Mutating a minibinder against gamma-glutamylcyclotransferase

The target is gamma-glutamylcyclotransferase from Osteoglossocephalai.

Target sequence: MSYLTYTILLALFHQQIASKAVPATAENNGTSVSNSSVSDYFMYFAYGSNLLKERLQLKNPSAAFVTTGSLKDHVIQFGYWKKEFNNTNSWHGGVATIEESKGDVVWGVVWKMDKDNLISLDKWEGVGIGFYSPLDVTINTDEGEVLCRTYQMNNFTVHQTSPPYKQVVCLGAKQNGLPLDYIKKLEAVETNGYSGPSILDDITALKPADKGKSL

Starting binder sequence: SDVIEILYNMNNEDFEKVLKELIEIIEKYIDEKSKNGELSEEDLRRAEDMLSKIESMLSIFQSNQEENKGKELTEEESKEIKKHALVPLIDPT

Predicted complex (target, then binder):
Amino acid sequence: MSYLTYTILLALFHQQIASKAVPATAENNGTSVSNSSVSDYFMYFAYGSNLLKERLQLKNPSAAFVTTGSLKDHVIQFGYWKKEFNNTNSWHGGVATIEESKGDVVWGVVWKMDKDNLISLDKWEGVGIGFYSPLDVTINTDEGEVLCRTYQMNNFTVHQTSPPYKQVVCLGAKQNGLPLDYIKKLEAVETNGYSGPSILDDITALKPADKGKSL
Amino acid sequence: SDVIEILYNMNNEDFEKVLKELIEIIEKYIDEKSKNGELSEEDLRRAEDMLSKIESMLSIFQSNQEENKGKELTEEESKEIKKHALVPLIDPT
């Protein structure tokens, strides 16, 4: 086994263990955490598979629901990073992004995230290789405007989503009580009919008692 | 999380070699631990999902190399081939 293979294997093993909800404060090094910020948190606006708490918890167990909200003059779309990448992702179909579209609105969830998770969330979204780009957006909520980090796909090309991806998005929308008209819009999205294995199976296996009934 | 960047920064020879070795190691791990009853159902599913992702990455990479057989690629073009192969590890929003 090459040194490079051993290094990758250890990183994959750590990633798998970390997905089992390791407490962030318990694993802090012996150096005190910086307290220089008035906020140890940031706000994250999710509009895709991370609408579902069980999905977000796989990599971000400390994420806390704050509220629902809307992003004005944007539309949710489904597709790929590039045309040539169709059906290569773990969802087997187009995945969510947002695009500017006057008069349209994207609904989603505002999550409170530990600032220590910022780098991890960016890596999850493939920022380092240019899959998604982070951006700051103003989200309208019942308690006013909230500045949130969100993500937009680079070089987006429209493609049909898959049944499992649509199911997770719709489950998350229902779980968090997004507007009924918006949920109906999501449910009306046509899919490519993929029927094989997907990440949805992993979500189901981890929390079968809570997944479909915690809405 | 560092896995994507480590793999991305390998040359293409090392990238393919590492993926092939990972597949072999993970297959052996699953087989041995499964026979001994040492894997929970959850851990088995996670290991099989990881194996499936790495197999997809290798397949995508080899297909792209075949399409470019006999061409001299720039450094950027070689990195684009690896970017495409890394998509199974990206967990979209």
């Amino acid at each position: 086994m090459s040194y490079l293979t051993y290094t990758i294997l250890l990183a994959l093993f750590h990633q798998q263990i970390a997905s089992k909800a390791v407490p962030a404060t318990a694993e802090n090094n012996g150096t005190s955490v910086s307290n220089s910020s008035v906020s140890d948190y940031f706000m994250y606006f999710a509009y895709g598979s991370n609408l579902l708490k069980e999905r977000l918890q796989l990599k971000n167990p400390s994420a806390a629901f704050v509220t629902t909200g809307s992003l004005k003059d944007h539309v949710i779309q489904f597709g790929y990073w590039k045309k040539e990448f169709n059906n290569t992702n773990s969802w087997h179909g187009g995945v969510a992004t947002i695009e500017e579209s006057k008069g349209d609105v994207v609904w989603g969830v505002v999550w409170k995230m530990d600032k220590d998770n910022l780098i991890s969330l960016d890596k999850w979204e493939g920022v380092g290789i240019g899959f998604y780009s982070p951006l700051d957006v103003t989200i309208n909520t019942d308690e006013g405007e909230v500045l949130c980090r969100t993500y937009q796909m680079n070089n987006f090309t429209v493609h049909q989503t898959s049944p499992p991806y649509k199911q997770v998005v719709c489950l998350g929308a229902k779980q968090n009580g997004l507007p009924l008209d918006y949920i109906k819009k999501l449910e009306a999205v046509e899919t490519n009919g993929y029927s094989g294995p997907s990440i949805l199976d992993d979500i189901t296996a981890l929390k079968p008692a809570d997944k479909g009934k915690s809405l | 999380s560092d896995v994507i960047e480590i793999l991305y920064n390998m040359n293409n020879e090392d990238f393919e070699k590492v993926l092939k070795e990972l597949i072999e190691i993970i297959e052996k791990y699953i087989d041995e631990k499964s026979k001994n009853g040492e894997l929970s159902e959850e851990d088995l599913r996670r290991a099989e999902d990881m194996l499936s992702k790495i197999e997809s990455m290798l397949s995508i990479f080899q297909s792209n190399q075949e399409e470019n057989k006999g061409k001299e690629l720039t450094e950027e073009e070689s990195k684009e081939i690896k970017k495409h192969a890394l998509v199974p590890l990206i967990d979209p929003t």

Every structure and binding outcome here is a computed prediction, with nothing measured in a lab.

1. The first variant carries R45F, trading a positive charge for an aromatic ring in the binder's third helix. R45 has no partners to name, because the starting design has no reliable placement on the target. Predicted binding stays about the same, and the mutation is not kept. F45 finds no definite site either.

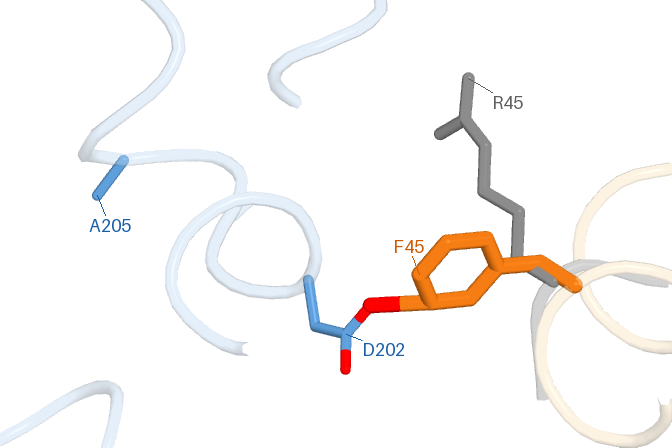
R45F, with the old side chain in gray, the new one in orange, and target residues D202 and A205 in blue. Dashes in these pictures mark polar contacts in a single prediction; the description keeps to bonds found in a majority of the models.

2. V87I slightly enlarges a hydrophobic residue in helix 4, also without defined contacts. The calculation is indifferent, so valine stays. I87 is modelled against the target's W81 and F131, but reaching these rings apparently isn't enough to improve the design.

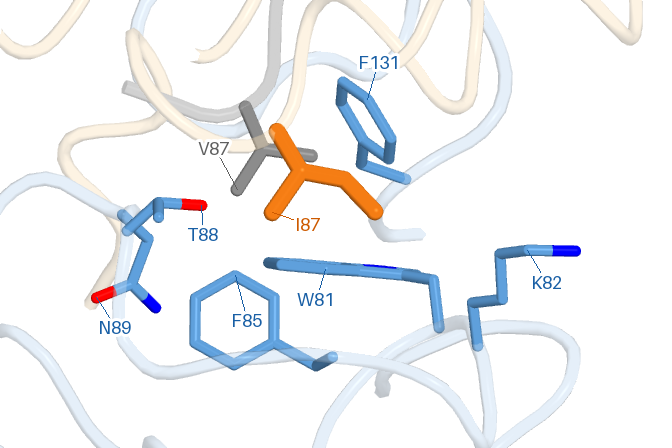
V87I among target residues including W81, F85 and F131.

3. V18T puts a hydroxyl into helix 2, while K83Q removes a charge from helix 4. Neither original residue has an established partner. The pair is predicted to be harmless but no help, and is dropped. The binder's position remains uncertain, leaving no contacts to interpret.

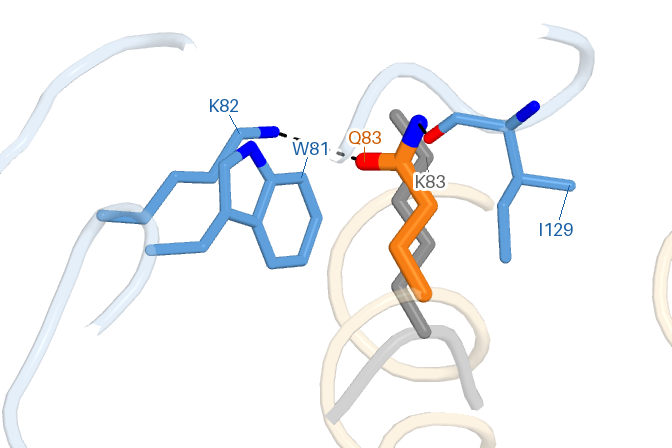
K83Q with the target's W81, K82 and I129.

4. S1Q lengthens the binder's first residue, a loop serine with no assignable contacts. Predicted binding hardly moves. The glutamine has no settled place on the target either, and the starting sequence remains the working design.

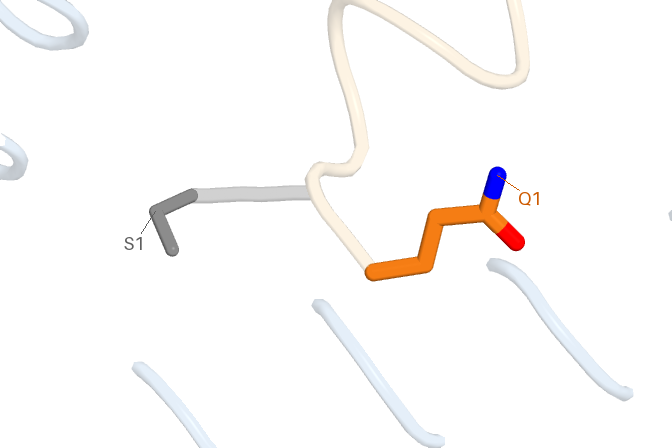
S1Q, with the old binder overlaid on the new pose and no target residue near enough to draw.

5. L22M replaces a branched side chain in helix 2, so far without a defined partner, with a longer, more flexible one. Predicted binding is much stronger, and this becomes the working design. M22 nestles against I8, L9 and L12 on the target's N-terminal helix. Both side chains are hydrophobic, so the gain probably comes from shape: methionine may bend to fit this greasy surface where leucine cannot.

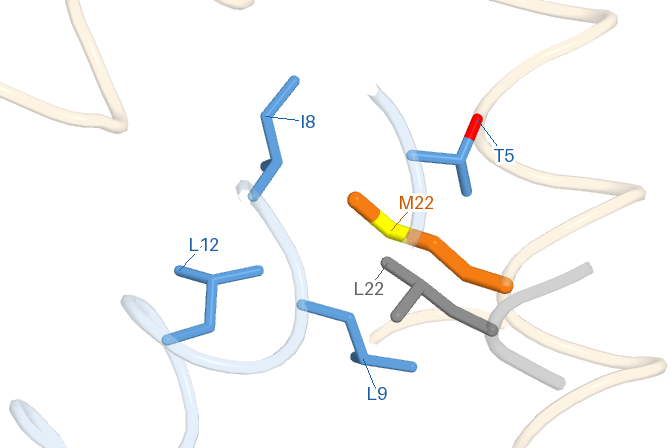
L22M beside the target's T5, I8, L9 and L12.

6. In helix 3, I60 rests on the target's T88, and I60F makes it aromatic. The mutation is predicted to be advantageous and is carried forward. F60 now meets the target's F85, plausibly a better match for a hydrophobic side chain than a small, polar threonine. The wider interface shifts too. Binder H84 and I90 reach target W81 and I129, respectively, and the backbone of binder P92 hydrogen-bonds to target R55, while the binder's I4, E5 and R46 lose contacts.

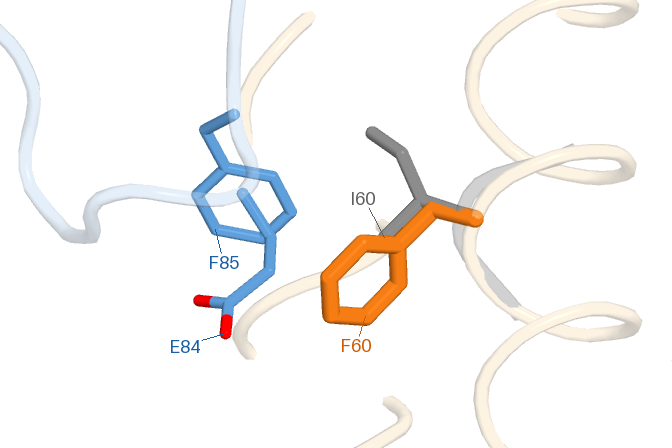
I60F near the target's E84 and F85, with the old binder overlaid on the new pose.

7. Y8N shrinks a helix 1 tyrosine that leans on the target's I129. It is predicted to be tolerated, without a gain, and is set aside. N8 makes no lasting contact with the target, which suggests that the tyrosine's contact contributes little.

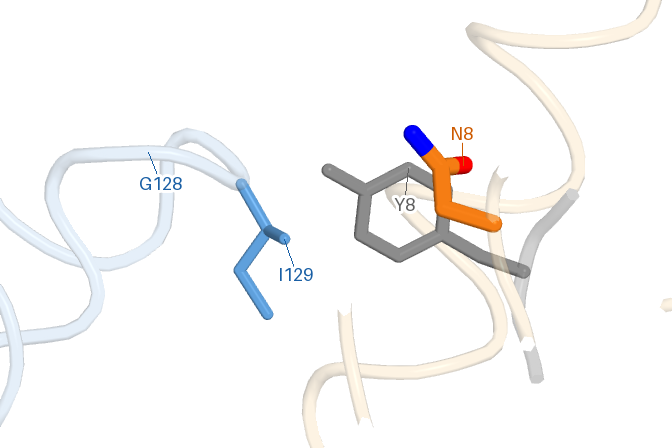
Y8N with the target's G128 and I129.

8. R45V and S56R both alter helix 3. R45 lies against the target's P197 and forms a salt bridge with its D202, while S56 only grazes its T88. The calculation favors neither version, so the working design stands. V45 keeps the P197 contact without the salt bridge. R56 stretches along target F85 and T88 and hydrogen-bonds to the backbone of target N86, and binder D91 gains a hydrogen bond to target S90. Gains and losses may cancel, or each may be minor.

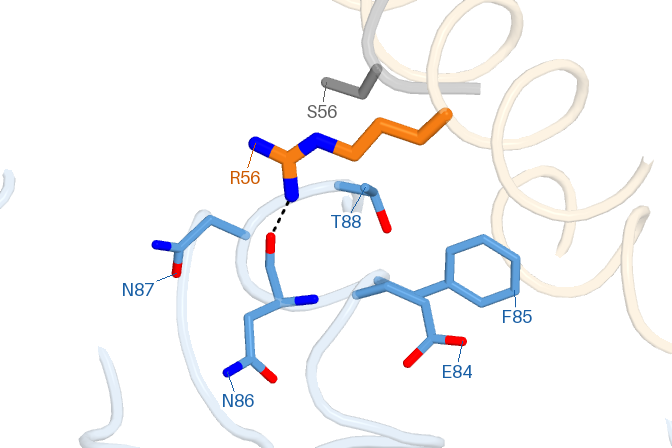
S56R alongside the target loop from E84 to T88.

9. R46W and M50F bring bulky rings into helix 3. R46 sits near a like charge, the target's K20, and M50 touches the target's L12 and F13. The combination is predicted to be very damaging and is discarded. The new contacts do not explain why: W46 meets target F13, Q16 and K20, and F50 meets target L9, L12 and F13. The rings may be too large for a comfortable fit, though neither can be blamed individually.

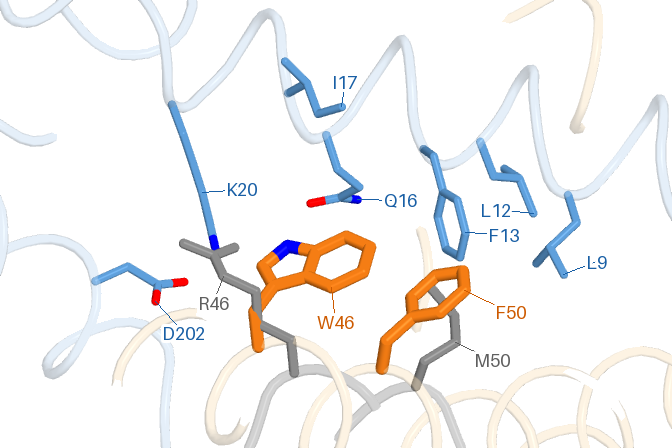
R46W and M50F with target residues including L9, L12, F13, Q16 and K20.

10. R45F returns, now paired with D49E a turn along helix 3. R45 has its contacts with target P197 and D202, while D49 merely brushes target Q16 and H92. The calculation strongly favors this variant, and both mutations join the working design. F45 lies against the target's H92 and P197, and E49 hydrogen-bonds to its S90 and H92. Binder K53 and T93 also pick up target T88 and W124, respectively. Glutamate's extra reach and the ring's broad face probably suit these target loops, but their separate shares are unknown.

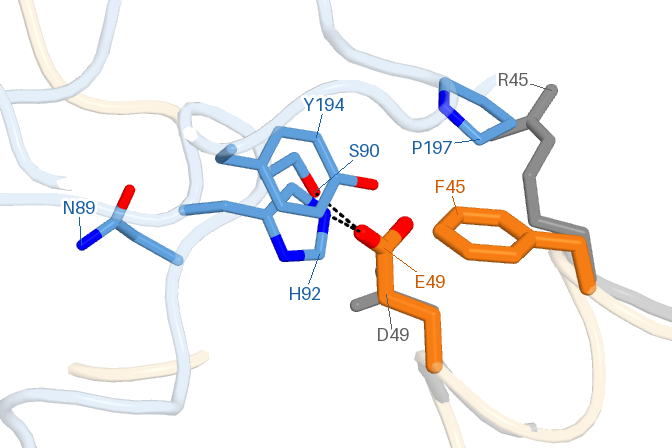
R45F and D49E near the target's S90, H92 and P197, with the old binder overlaid on the new pose.

11. F45R restores arginine where phenylalanine touches the target's H92 and P197, and H84Q replaces a helix 4 histidine resting on the target's W81. Predicted binding is weaker, so neither is kept. Q84 still touches W81. R45 regains the salt bridge to target D202, but loses H92 and sits near the target's positive K20, while binder E49 lets go of target S90. Either mutation could be responsible for the decline.

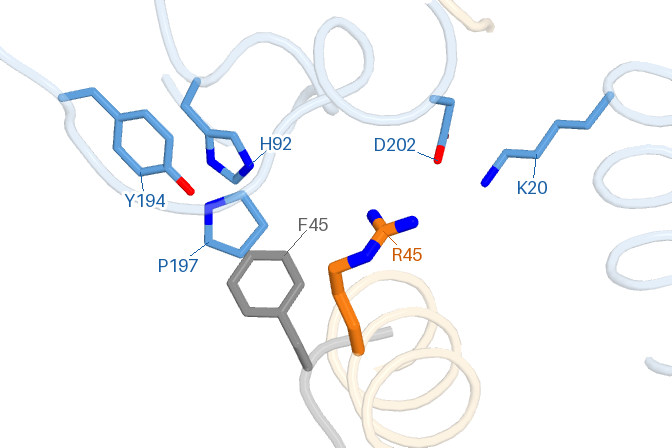
F45R with target residues including K20, H92, P197 and D202.

12. H84Q now comes alone, again changing the histidine beside the target's W81. It is predicted to be harmful, and histidine stays. Q84 still reaches W81, so the difference may lie in the quality of the contact, with a ring suiting tryptophan better than a flexible amide does. This mutation could also account for the previous result without any penalty from F45R.

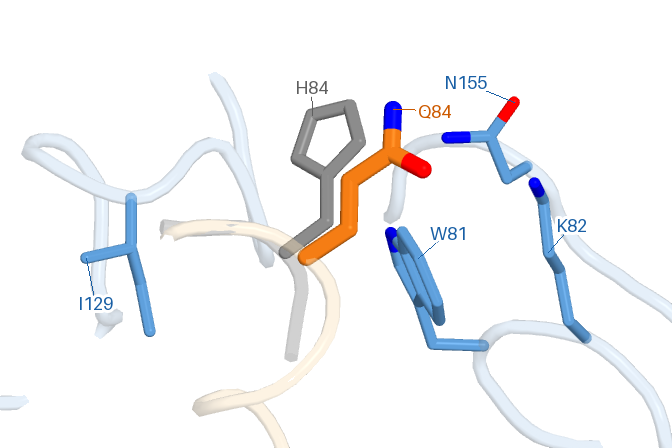
H84Q with the target's W81, K82, I129 and N155.

13. I25V trims a helix 2 residue that sits against the target's M1, Y6 and L9. Predicted binding is essentially unchanged, and the working design keeps isoleucine. V25 holds on to M1 and L9 but not Y6, while binder M10 finds target L4. The Y6 contact seems dispensable, or else is compensated for.

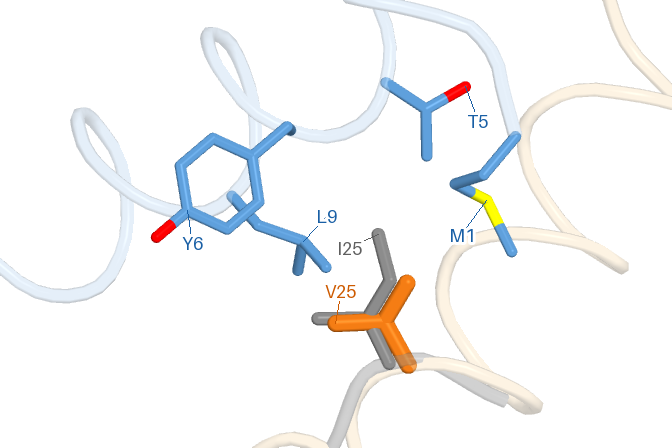
I25V beside the target's M1, T5, Y6 and L9.

14. D2Y changes a loop aspartate that forms a salt bridge with the target's K123, and E24P changes a helix 2 glutamate touching the target's M1. Together they are heavily disfavored by the calculation and go no further. Y2 loses the salt bridge and only skims target Q15. P24 still touches M1, but other contacts rearrange, with binder Y8 losing target I129 and binder I26 losing target F13. The missing charge pair and proline's tendency to disrupt helices are both plausible causes.

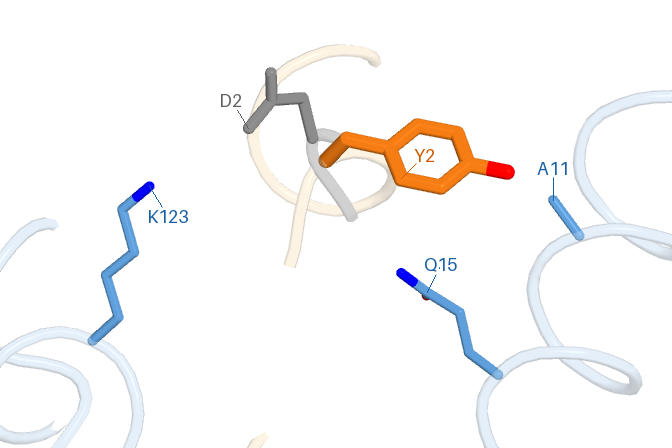
D2Y with the target's A11, Q15 and K123.

15. V87I is combined with T93Q at the binder's C-terminus. V87 touches the target's W81, F85 and F131. T93 lies against target N50, W124 and E125, hydrogen-bonding to E125 through its side chain and to target S49 and Y165 through its backbone. The pair is predicted to be tolerated but brings no advantage, and is not adopted. I87 adds target I129, while Q93 keeps the backbone bonds and hydrogen-bonds to target Y47. Nearby, binder D91 gains contacts, but binder P92 loses target Y80, N89 and W91, perhaps an even trade.

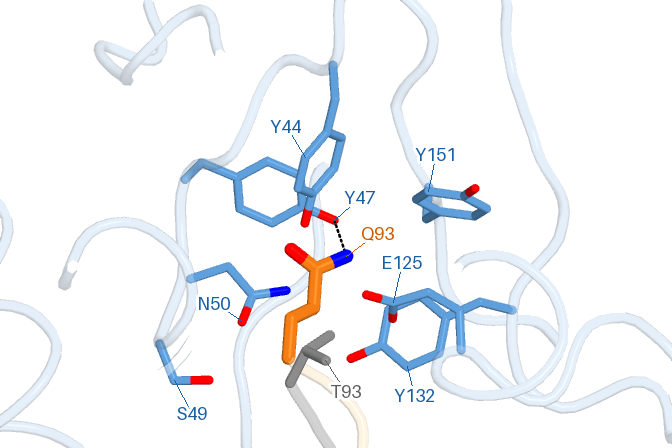
T93Q among target residues including Y47, S49, E125 and Y132.

16. T93V swaps the hydroxyl that hydrogen-bonds to the target's E125 for a methyl group, leaving the shape almost intact. Binding is predicted to be weaker, so threonine remains. V93 still fits against target N50, W124 and E125, but the hydrogen bonds to target E125 and S49 disappear, as does the one from binder D91's backbone to target W124. Since the glutamine variant holds up, this site likely cares more about hydrogen bonding than exact size.

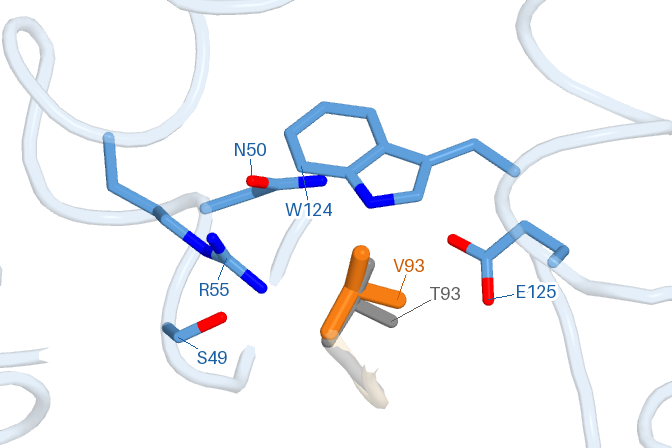
T93V with the target's S49, N50, R55, W124 and E125.

17. I90T puts a smaller, polar residue in the binder's tail, where isoleucine sits against the target's G126, I129 and F131. Predicted binding is much weaker, and the mutation is rejected. T90 retains only I129. Farther away, binder D2 loses its salt bridge, Y8 its contact with I129, and E49 its hydrogen bond to target S90, although binder S56 gains target T88. Isoleucine probably acts as a hydrophobic anchor that steadies the wider interface.

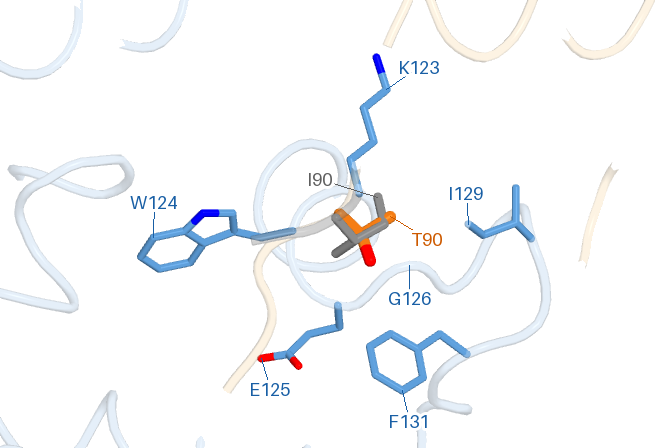
I90T near target residues including G126, I129 and F131.

The best design overall is variant 10, which carries L22M, R45F, D49E and I60F. It has a confidently modelled interface and much stronger predicted binding than the start.

Final binder sequence: SDVIEILYNMNNEDFEKVLKEMIEIIEKYIDEKSKNGELSEEDLFRAEEMLSKIESMLSFFQSNQEENKGKELTEEESKEIKKHALVPLIDPT

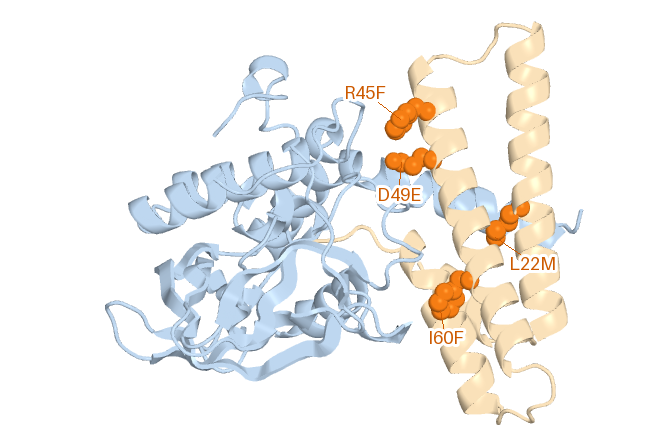
The whole final complex, with the target in pale blue, the binder in pale orange, and side chains that differ from the start as orange spheres.

The predictions favor a binder that covers the target's N-terminal helix with hydrophobic side chains of moderate size. Methionine at binder position 22, against target I8 and L9, has the clearest support, and binder I25, I26 and M50 extend that surface. By the target's W81 and F85, they favor rings, supplied by binder H84 and F60. Around target S90, H92 and P197, they favor binder F45 and E49 as a pair, an aromatic face beside a long hydrogen-bond acceptor. In the binder's tail, P92 tucks among aromatic target residues, position 90 does better with hydrophobic isoleucine, and position 93 with a side chain that can hydrogen-bond.

The single changes the predictions argue against are a small polar residue at binder position 90, glutamine in place of the ring at 84, and valine at 93. They also disfavor bulky aromatics at 46 and 50 together, and losing the acid at 2 while putting proline at 24. Extra contacts alone are a poor guide, since several variants add them with no gain in predicted binding.